Substitutions in a nanobody directed at a single-stranded DNA-specific exonuclease

The target was a single-stranded DNA-specific exonuclease from Gammaproteobacteria, possibly a single domain of it.

Target sequence: MLARGGQMFPEPLFDGHFRLLQQRLVGERHLKVMVEPVGGGPLLDGIAFNVDTALWPDNGVREVQLAYKLDINEFRGNRSLQIIIDNIWPI

Starting nanobody, numbered sequentially: QVQLQESGGGLVQAGGSLRLSCAASGSIFDNNIMGWYRQAPGKEREFVAGIYGPTIPSYADSVKGRFTISRDNAKNTVYLQMNSLKPEDTAVYYCAVIGLGSPYASRRPNTDYDYWGQGTQVTVSS

A model of the two together, with the target as the first chain:
């Protein structure tokens, strides 16, 4: 038996500090966002699944800590980077 | 217009399994979430599982390890494999397609949409 009887390991999870530039609920419970890494870098589109809708969206929140995965999406021959947010915290 | 056809619901004993299917027809944005929500009597509708694009699943904590979402993009069909079912899984299960329109950075108008199925009953007897 390997890896405890076949239990899958989690995908890599990144974390970081971002400026929260845009936010909107989609599908009742998911937060579609645009963020910018603090300290520079490209603007990123992202989706946070199943947020607490009593807390999000919150137009007073300007910066967030994110725990996220990377996704490379292909559209019409072009590749783009998006983030899939597992956790979002206001700073 | 997007139309959703759900199937696979029914009555099952606790510990059993069911597989839900949802076929979507019509024009669907490439950037989308397909997924499942559920609503038990007297409760708010809650997220169960979603799949972003072809490969990125997300699950509610209450179903992790028991439910598996998958997608056949050629058929625009999403599946929910439900194992180790419990009585608290009893609910009407709704399929949803969430079109994520233009990225914010594209400067295009917002065109997000969501469409919902009619629901299929899942009942788990003790």
């Amino acid at each position: 038996m390997l890896a405890r009887g076949g239990q899958m390991f989690p995908e890599p999870l990144f974390d970081g500090h971002f400026r929260l530039l845009q936010q909107r609920l989609v599908g009742e419970r998911h937060l579609k966002v645009m963020v910018e890494p603090v300290g520079g870098g490209p603007l990123l589109d992202g989706i946070a699944f199943n947020v607490d809708t009593a807390l999000w969206p919150d137009n007073g929140v300007r910066e967030v800590q994110l725990a996220y995965k990377l996704d490379i999406n292909e559209f019409r021959g072009n590749r783009s980077l998006q983030i899939i947010i597992d956790n979002i915290w206001p700073i | 217009q997007v139309q959703l056809q759900e199937s696979g619901g029914g009555l099952v004993q606790a510990g059993g399994s069911l597989r839900l299917s949802c076929a979507a027809s019509g024009s669907i944005f490439d950037n989308n979430i397909m997924g499942w929500y559920r609503q038990a009597p007297g409760k708010e509708r809650e997220f169960v599982a979603g799949i972003y694009g072809p490969t990125i699943p997300s699950y509610a904590d209450s179903v992790k390890g028991r439910f598996t979402i998958s997608r056949d993009n050629a058929k625009n069909t999403v599946y929910l494999q439900m194992n180790s079912l419990k009585p608290e899984d009893t609910a009407v299960y709704y399929c949803a397609v969430i079109g994520l329109g233009s990225p914010y950075a594209s400067r295009r108008p917002n065109t997000d949409y969501d469409y919902w199925g009619q629901g299929t009953q899942v009942t788990v007897s003790s």

All structures and binding effects were predicted by computation; none was measured.

(1) Against the starting design, p.Tyr52Asn + p.Leu100Phe was predicted to give a far poorer binder. No reliable pose emerged. In CDR2, Tyr52 had packed against target Phe49, Gln82 and Ile84 and hydrogen-bonded to Gln82; in CDR3, Leu100 had rested on target Val26. Asparagine plausibly could not replace the ring's nonpolar surface.

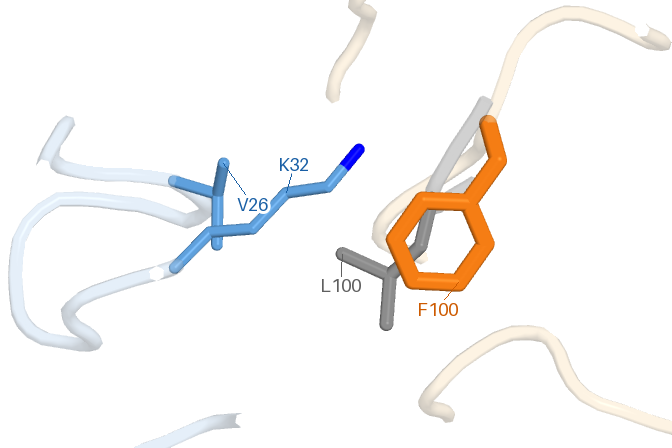
Position 100 with p.Leu100Phe, overlaid on the earlier pose beside target Val26 and Lys32 (old side chain gray, new orange, target blue). Dashes in these pictures mark polar contacts in a single prediction; the text counts only contacts that most of the models share.

(2) For p.Pro103Asn + p.Asn110Tyr in CDR3, the computed outcome was essentially flat, and the starting design remained the current lead. The pose shifted. Asn103 gained a backbone hydrogen bond to target Asp45, but Tyr110 lost the asparagine's bond to target Arg24, as did binder Tyr104. Gains and losses may have cancelled.

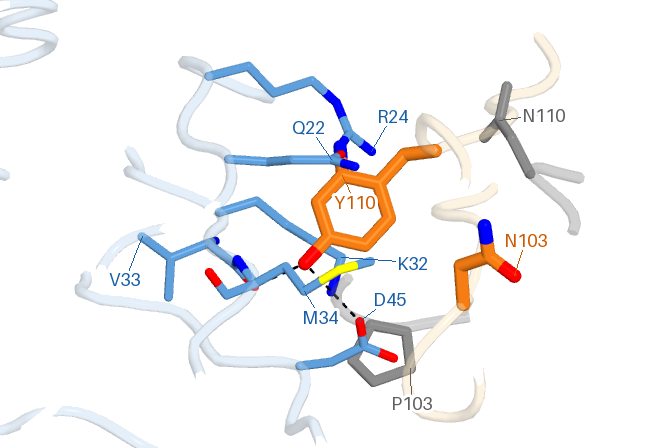
Substitutions p.Asn110Tyr + p.Pro103Asn near target Arg24, Lys32 and Asp45, with the old binder overlaid on the new pose.

(3) With p.Ile33Leu + p.Ser58Ala, predicted affinity fell sharply relative to the current lead, and no dependable pose was found. Ile33 in CDR1 had packed against target Ile47 and Phe49, and Ser58 in CDR2 against Phe49. Both substitutions were conservative, and these contacts did not explain so large a loss.

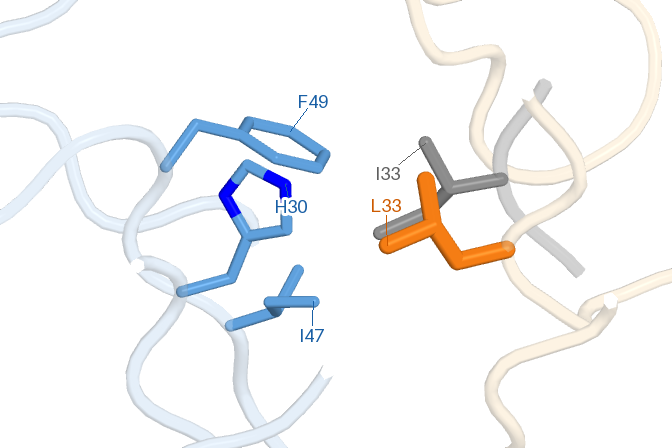
Substitution p.Ile33Leu beside target His30, Ile47 and Phe49.

(4) Modelling estimated that p.Tyr52Met + p.Pro103His + p.Asp112Trp + p.Asp114Ser greatly diminished binding. The candidate could not be placed with confidence. It lacked both the Tyr52 ring and the CDR3 salt bridges from Asp112 to target Arg24 and Lys32, either a plausible cause. Pro103 and Asp114 had only grazed the target.

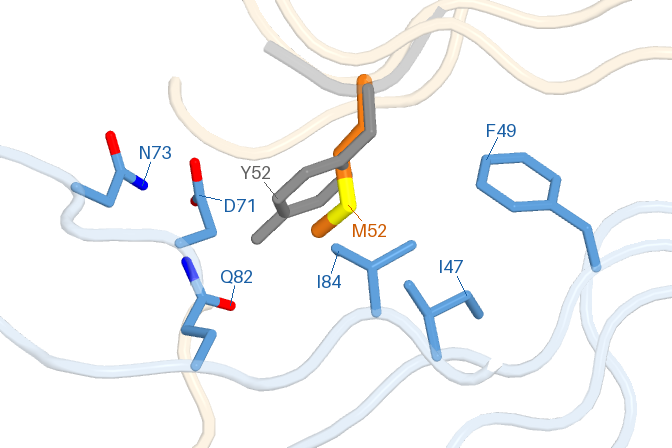
Substitution p.Tyr52Met overlaid on the earlier pose near target Phe49, Gln82 and Ile84.

(5) After p.Pro103Tyr + p.Tyr104Thr + p.Ser106Gly + p.Asp114Glu, all in CDR3, predicted binding improved, and this candidate became the current lead. In a shifted pose, Tyr103 took over the packing of Tyr104 against target Gln22, Lys32, Val33 and Met34. Thr104 lay against target Met34, Leu43 and Leu44, hydrogen-bonding to Asp45 through both backbone and side chain. The longer Glu114 reached the backbone of target loop residue Gly27, while Gly106 made no steady contact. The broader footprint probably helped.

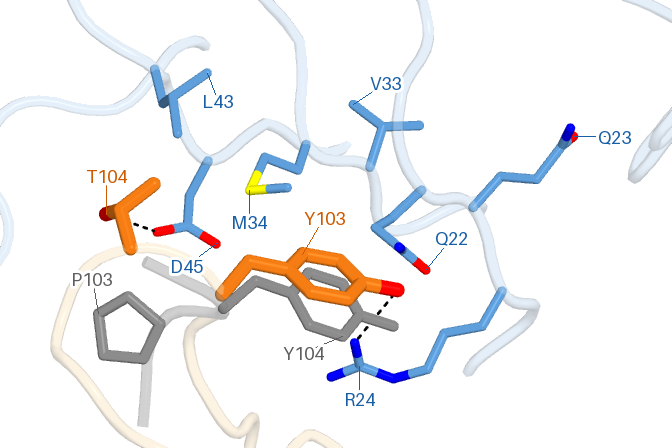
Substitutions p.Tyr104Thr + p.Pro103Tyr near target Gln22, Met34, Leu43 and Asp45, with the old binder overlaid on the new pose.

(6) Against the current lead, p.Asp30Ser + p.Ser58Ile + p.Arg108Pro was predicted to give a better binder, and was carried forward. Ile58 offered target Phe49 a larger nonpolar partner than serine had. Ser30 in CDR1 only brushed the target, and CDR3 position 108 had no steady contact before or after. The contacts left the gain largely unexplained.

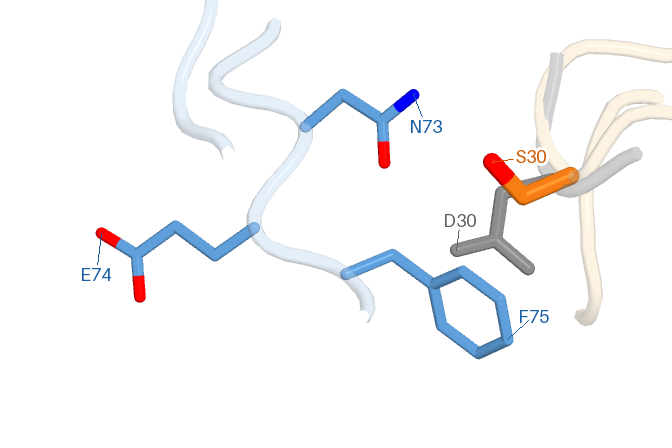
Substitution p.Asp30Ser beside target Asn73, Glu74 and Phe75.

(7) For p.Tyr52Leu + p.Asp112Glu, the computed outcome was strongly negative relative to the current lead. The binder adopted a different pose. Leu52 still packed against target Phe49 but, lacking a hydroxyl, lost the hydrogen bond to Gln82. Glu112 bridged target Arg24 but not Lys32. Preserving hydrophobicity and charge was apparently insufficient.

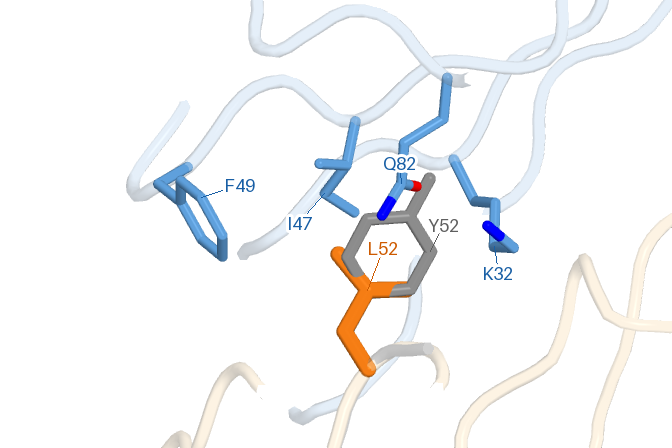
Substitution p.Tyr52Leu near target Lys32, Ile47, Phe49 and Gln82, with the old binder overlaid on the new pose.

(8) With p.Ile33Gln + p.Tyr52Gly + p.Leu100Thr + p.Tyr103Asn, predicted affinity dropped far below that of the current lead, with no credible pose. Each substitution made a packing residue smaller or more polar, probably depriving target Phe49, Val26 and Met34 of nonpolar cover.

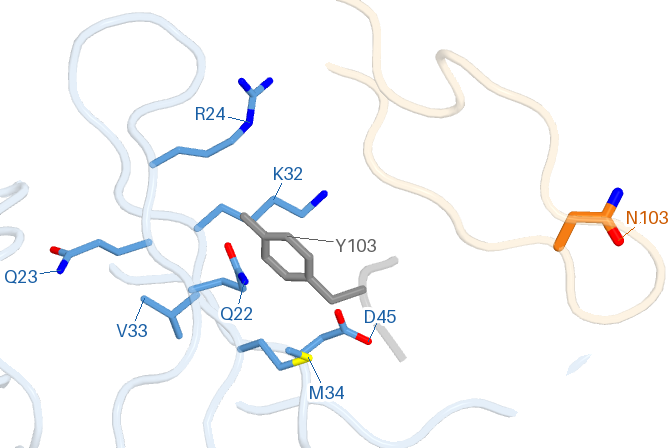
Substitution p.Tyr103Asn overlaid on the earlier pose near target Gln22, Lys32, Val33 and Met34.

(9) Modelling estimated that p.Ser30Asp + p.Ile33Asn severely weakened binding, and the pose was unresolved. The starting design had tolerated Asp30, making Asn33 the likelier cause: it put a polar amide where isoleucine had packed against the rings of target His30 and Phe49.

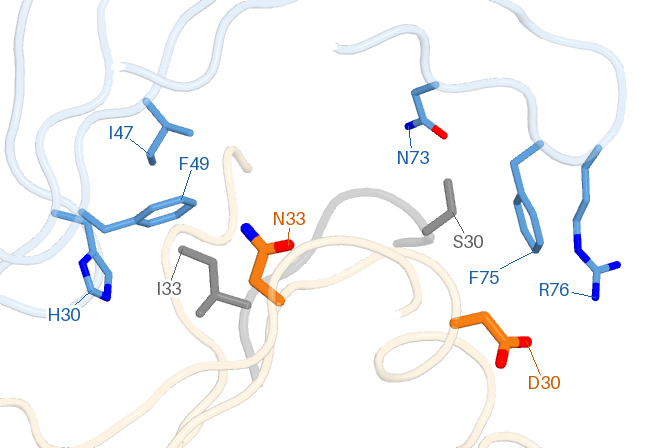
Substitutions p.Ile33Asn + p.Ser30Asp overlaid on the earlier pose near target His30, Phe49, Asn73 and Phe75.

(10) After p.Ile58Phe + p.Leu100Gly + p.Tyr103Ser, predicted binding was about unchanged, and the current lead stood. The pose differed. Phe58 packed against target His30 as well as Phe49, Gly100 gave up target Val26, and Ser103 traded the tyrosine's packing for hydrogen bonds to the backbone of target Leu21. The new contacts may have offset the losses.

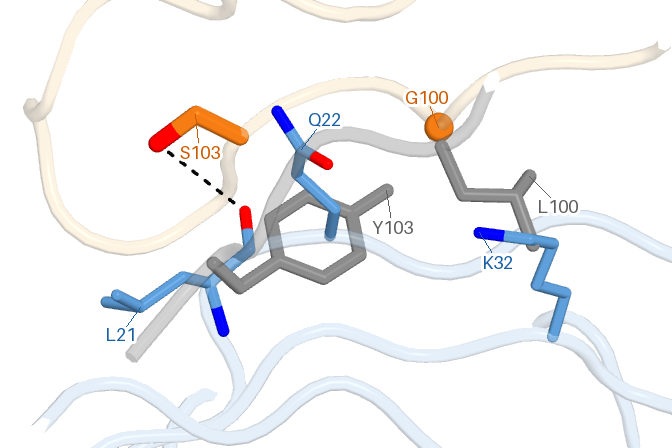
Substitutions p.Tyr103Ser + p.Leu100Gly near target Leu21, Gln22 and Lys32, with the old binder overlaid on the new pose.

(11) Against the current lead, p.Ser30Tyr + p.Ile56Val + p.Gly101Leu + p.Glu114Asp was predicted to give a poorer binder. Tyr30 gained a hydrogen bond to target Asn73, and CDR2 position 56 remained marginal. However, the shorter Asp114 no longer reached target Gly27, and target Lys32 lost both its bond to the Gly101 backbone and its salt bridge with Asp112. These CDR3 losses probably outweighed the gain.

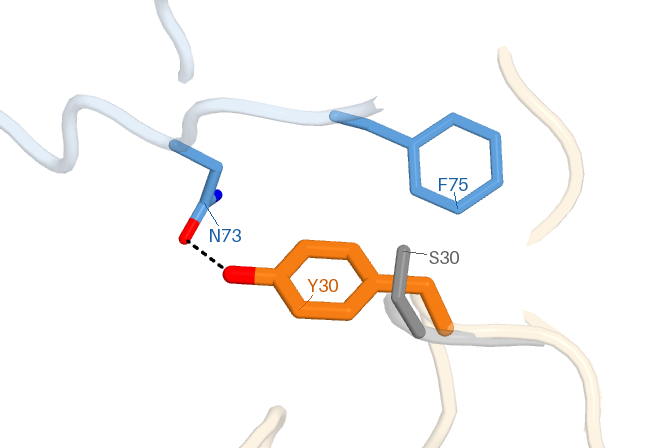
Substitution p.Ser30Tyr beside target Asn73 and Phe75.

(12) For p.Asp112Trp + p.Glu114Tyr, the computed outcome was strongly negative, and no trustworthy pose remained. Bulky neutral rings replaced the carboxylates that had engaged target Arg24, Lys32 and the Gly27 backbone. This suggested that the site preferred acidic partners.

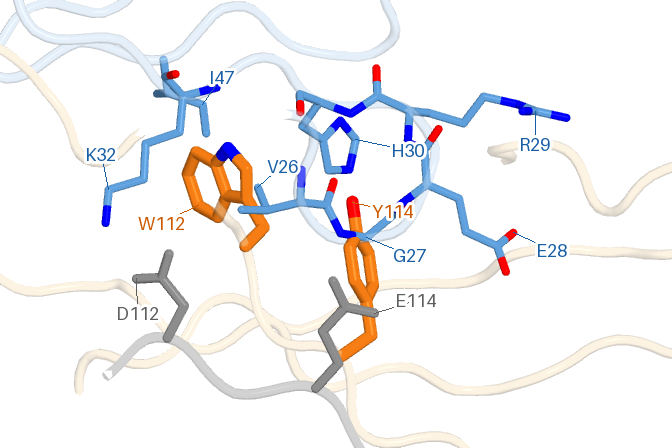
Substitutions p.Asp112Trp + p.Glu114Tyr overlaid on the earlier pose near target Val26, Gly27 and Lys32.

(13) With p.Gly101Ser + p.Ser102Thr + p.Tyr103Leu, predicted affinity was neither clearly raised nor lowered, and the current lead was retained. Thr102 lost the serine's hydrogen bond to target Asp45, and binder Thr104 lost packing. Leu103 still covered target Lys32 and Met34, and the backbone bonds from positions 101 and 103 persisted, which may have sufficed.

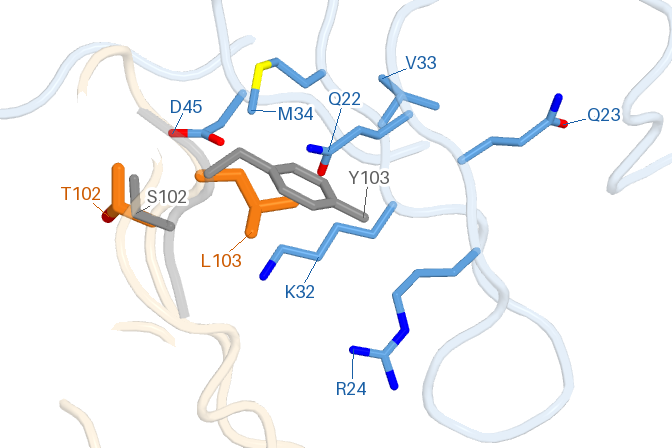
Substitutions p.Tyr103Leu + p.Ser102Thr near target Lys32, Met34 and Asp45.

(14) Modelling estimated that p.Leu100Phe + p.Ala105Gly boosted binding, and this candidate became the current lead. Phe100 extended the packing from target Val26 to Lys32 and Ile47, plausibly because its ring spanned more of the strand surface. Gly105 merely skimmed target Asp45. Binder Gly101 and Tyr103 gained hydrogen bonds to target Arg24, although others were lost. In hindsight, p.Tyr52Asn was the likelier liability in candidate 1.

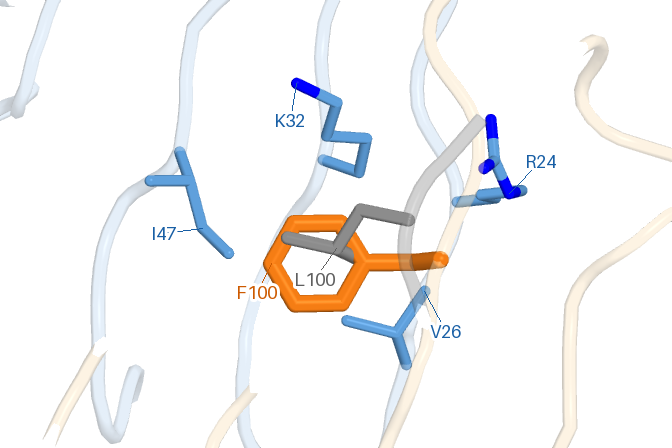
Substitution p.Leu100Phe among target Arg24, Val26, Lys32 and Ile47.

(15) After p.Ile33Leu + p.Arg107Gly, predicted binding improved, and both substitutions were carried forward. Leu33 kept the contacts with target His30 and Phe49, while Gly107 in CDR3 relinquished packing against target Phe75. Binder Phe100 now also reached His30 and Phe49, suggesting a closer nonpolar fit, and Ser102 regained target Asp45. Leu33 had also appeared in candidate 3, so its effect seemed to depend on the accompanying residues.

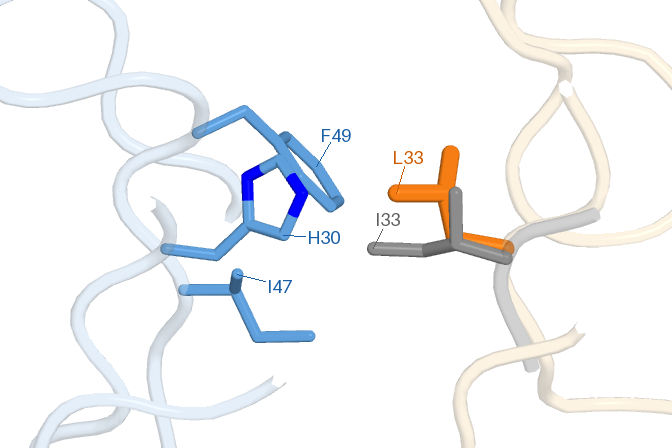
Substitution p.Ile33Leu against target His30, Ile47 and Phe49.

(16) Against the current lead, p.Phe29Leu + p.Ile58Gly was predicted to give a poorer binder. CDR1 position 29 had no steady target contact in either form, whereas Gly58, having no side chain, lost target Phe49. That loss was the likelier cause, despite new packing by binder Ile56 and Pro109.

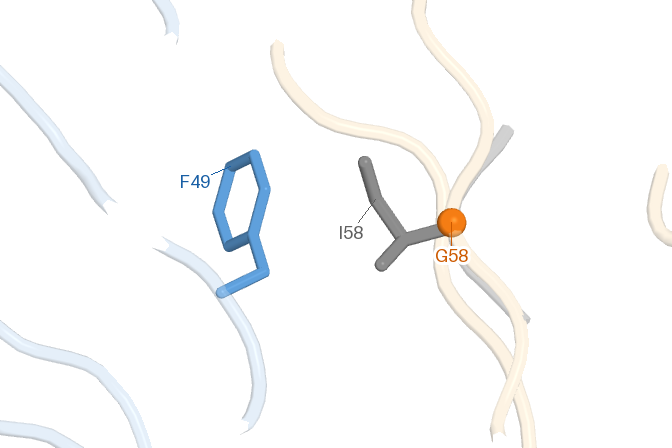
Substitution p.Ile58Gly beside target Phe49.

Candidate 15 was the best overall, with a confidently modelled interface and far better predicted binding than the starting design. It combined the substitutions of candidates 5, 6, 14 and 15.

Final sequence: QVQLQESGGGLVQAGGSLRLSCAASGSIFSNNLMGWYRQAPGKEREFVAGIYGPTIPIYADSVKGRFTISRDNAKNTVYLQMNSLKPEDTAVYYCAVIGFGSYTGGGPPNTDYEYWGQGTQVTVSS

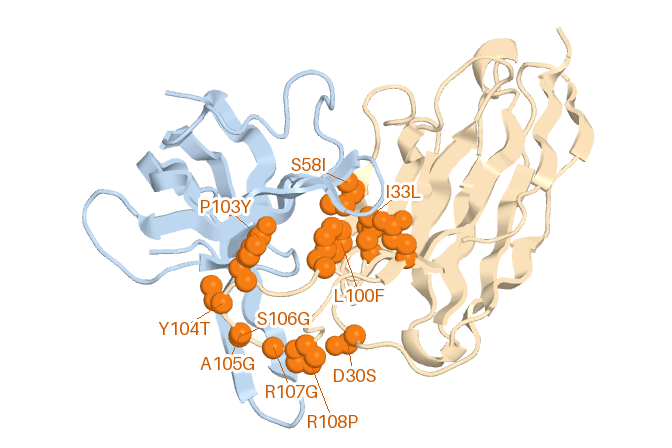
The final complex, with the target pale blue, the binder pale orange and side chains differing from the start as orange spheres.

The predictions favored nonpolar cover of the target strands around Val26, His30, Ile47 and Phe49, supplied by binder Leu33, Ile58, Phe100 and Tyr52, the last also hydrogen-bonding to target Gln82. In CDR3, they favored Tyr103 over target Lys32 and Met34, although leucine was tolerated, and the small hydroxyl side chains of Ser102 and Thr104 against target Asp45. They also favored Asp112 opposite target Arg24, and Glu114, long enough to reach the target Gly27 backbone. Binder framework residues Tyr37, Glu44, Arg45, Phe47 and Trp116 held the target segment from Gly27 to His30, partly through salt bridges, but were never varied.

Replacing Tyr52 or Asp112, making position 33 polar, or shrinking position 58 to alanine or glycine always accompanied poorer predicted binding, and these appeared to be the changes to avoid. Because no substitution was tested alone, each preference remained an inference.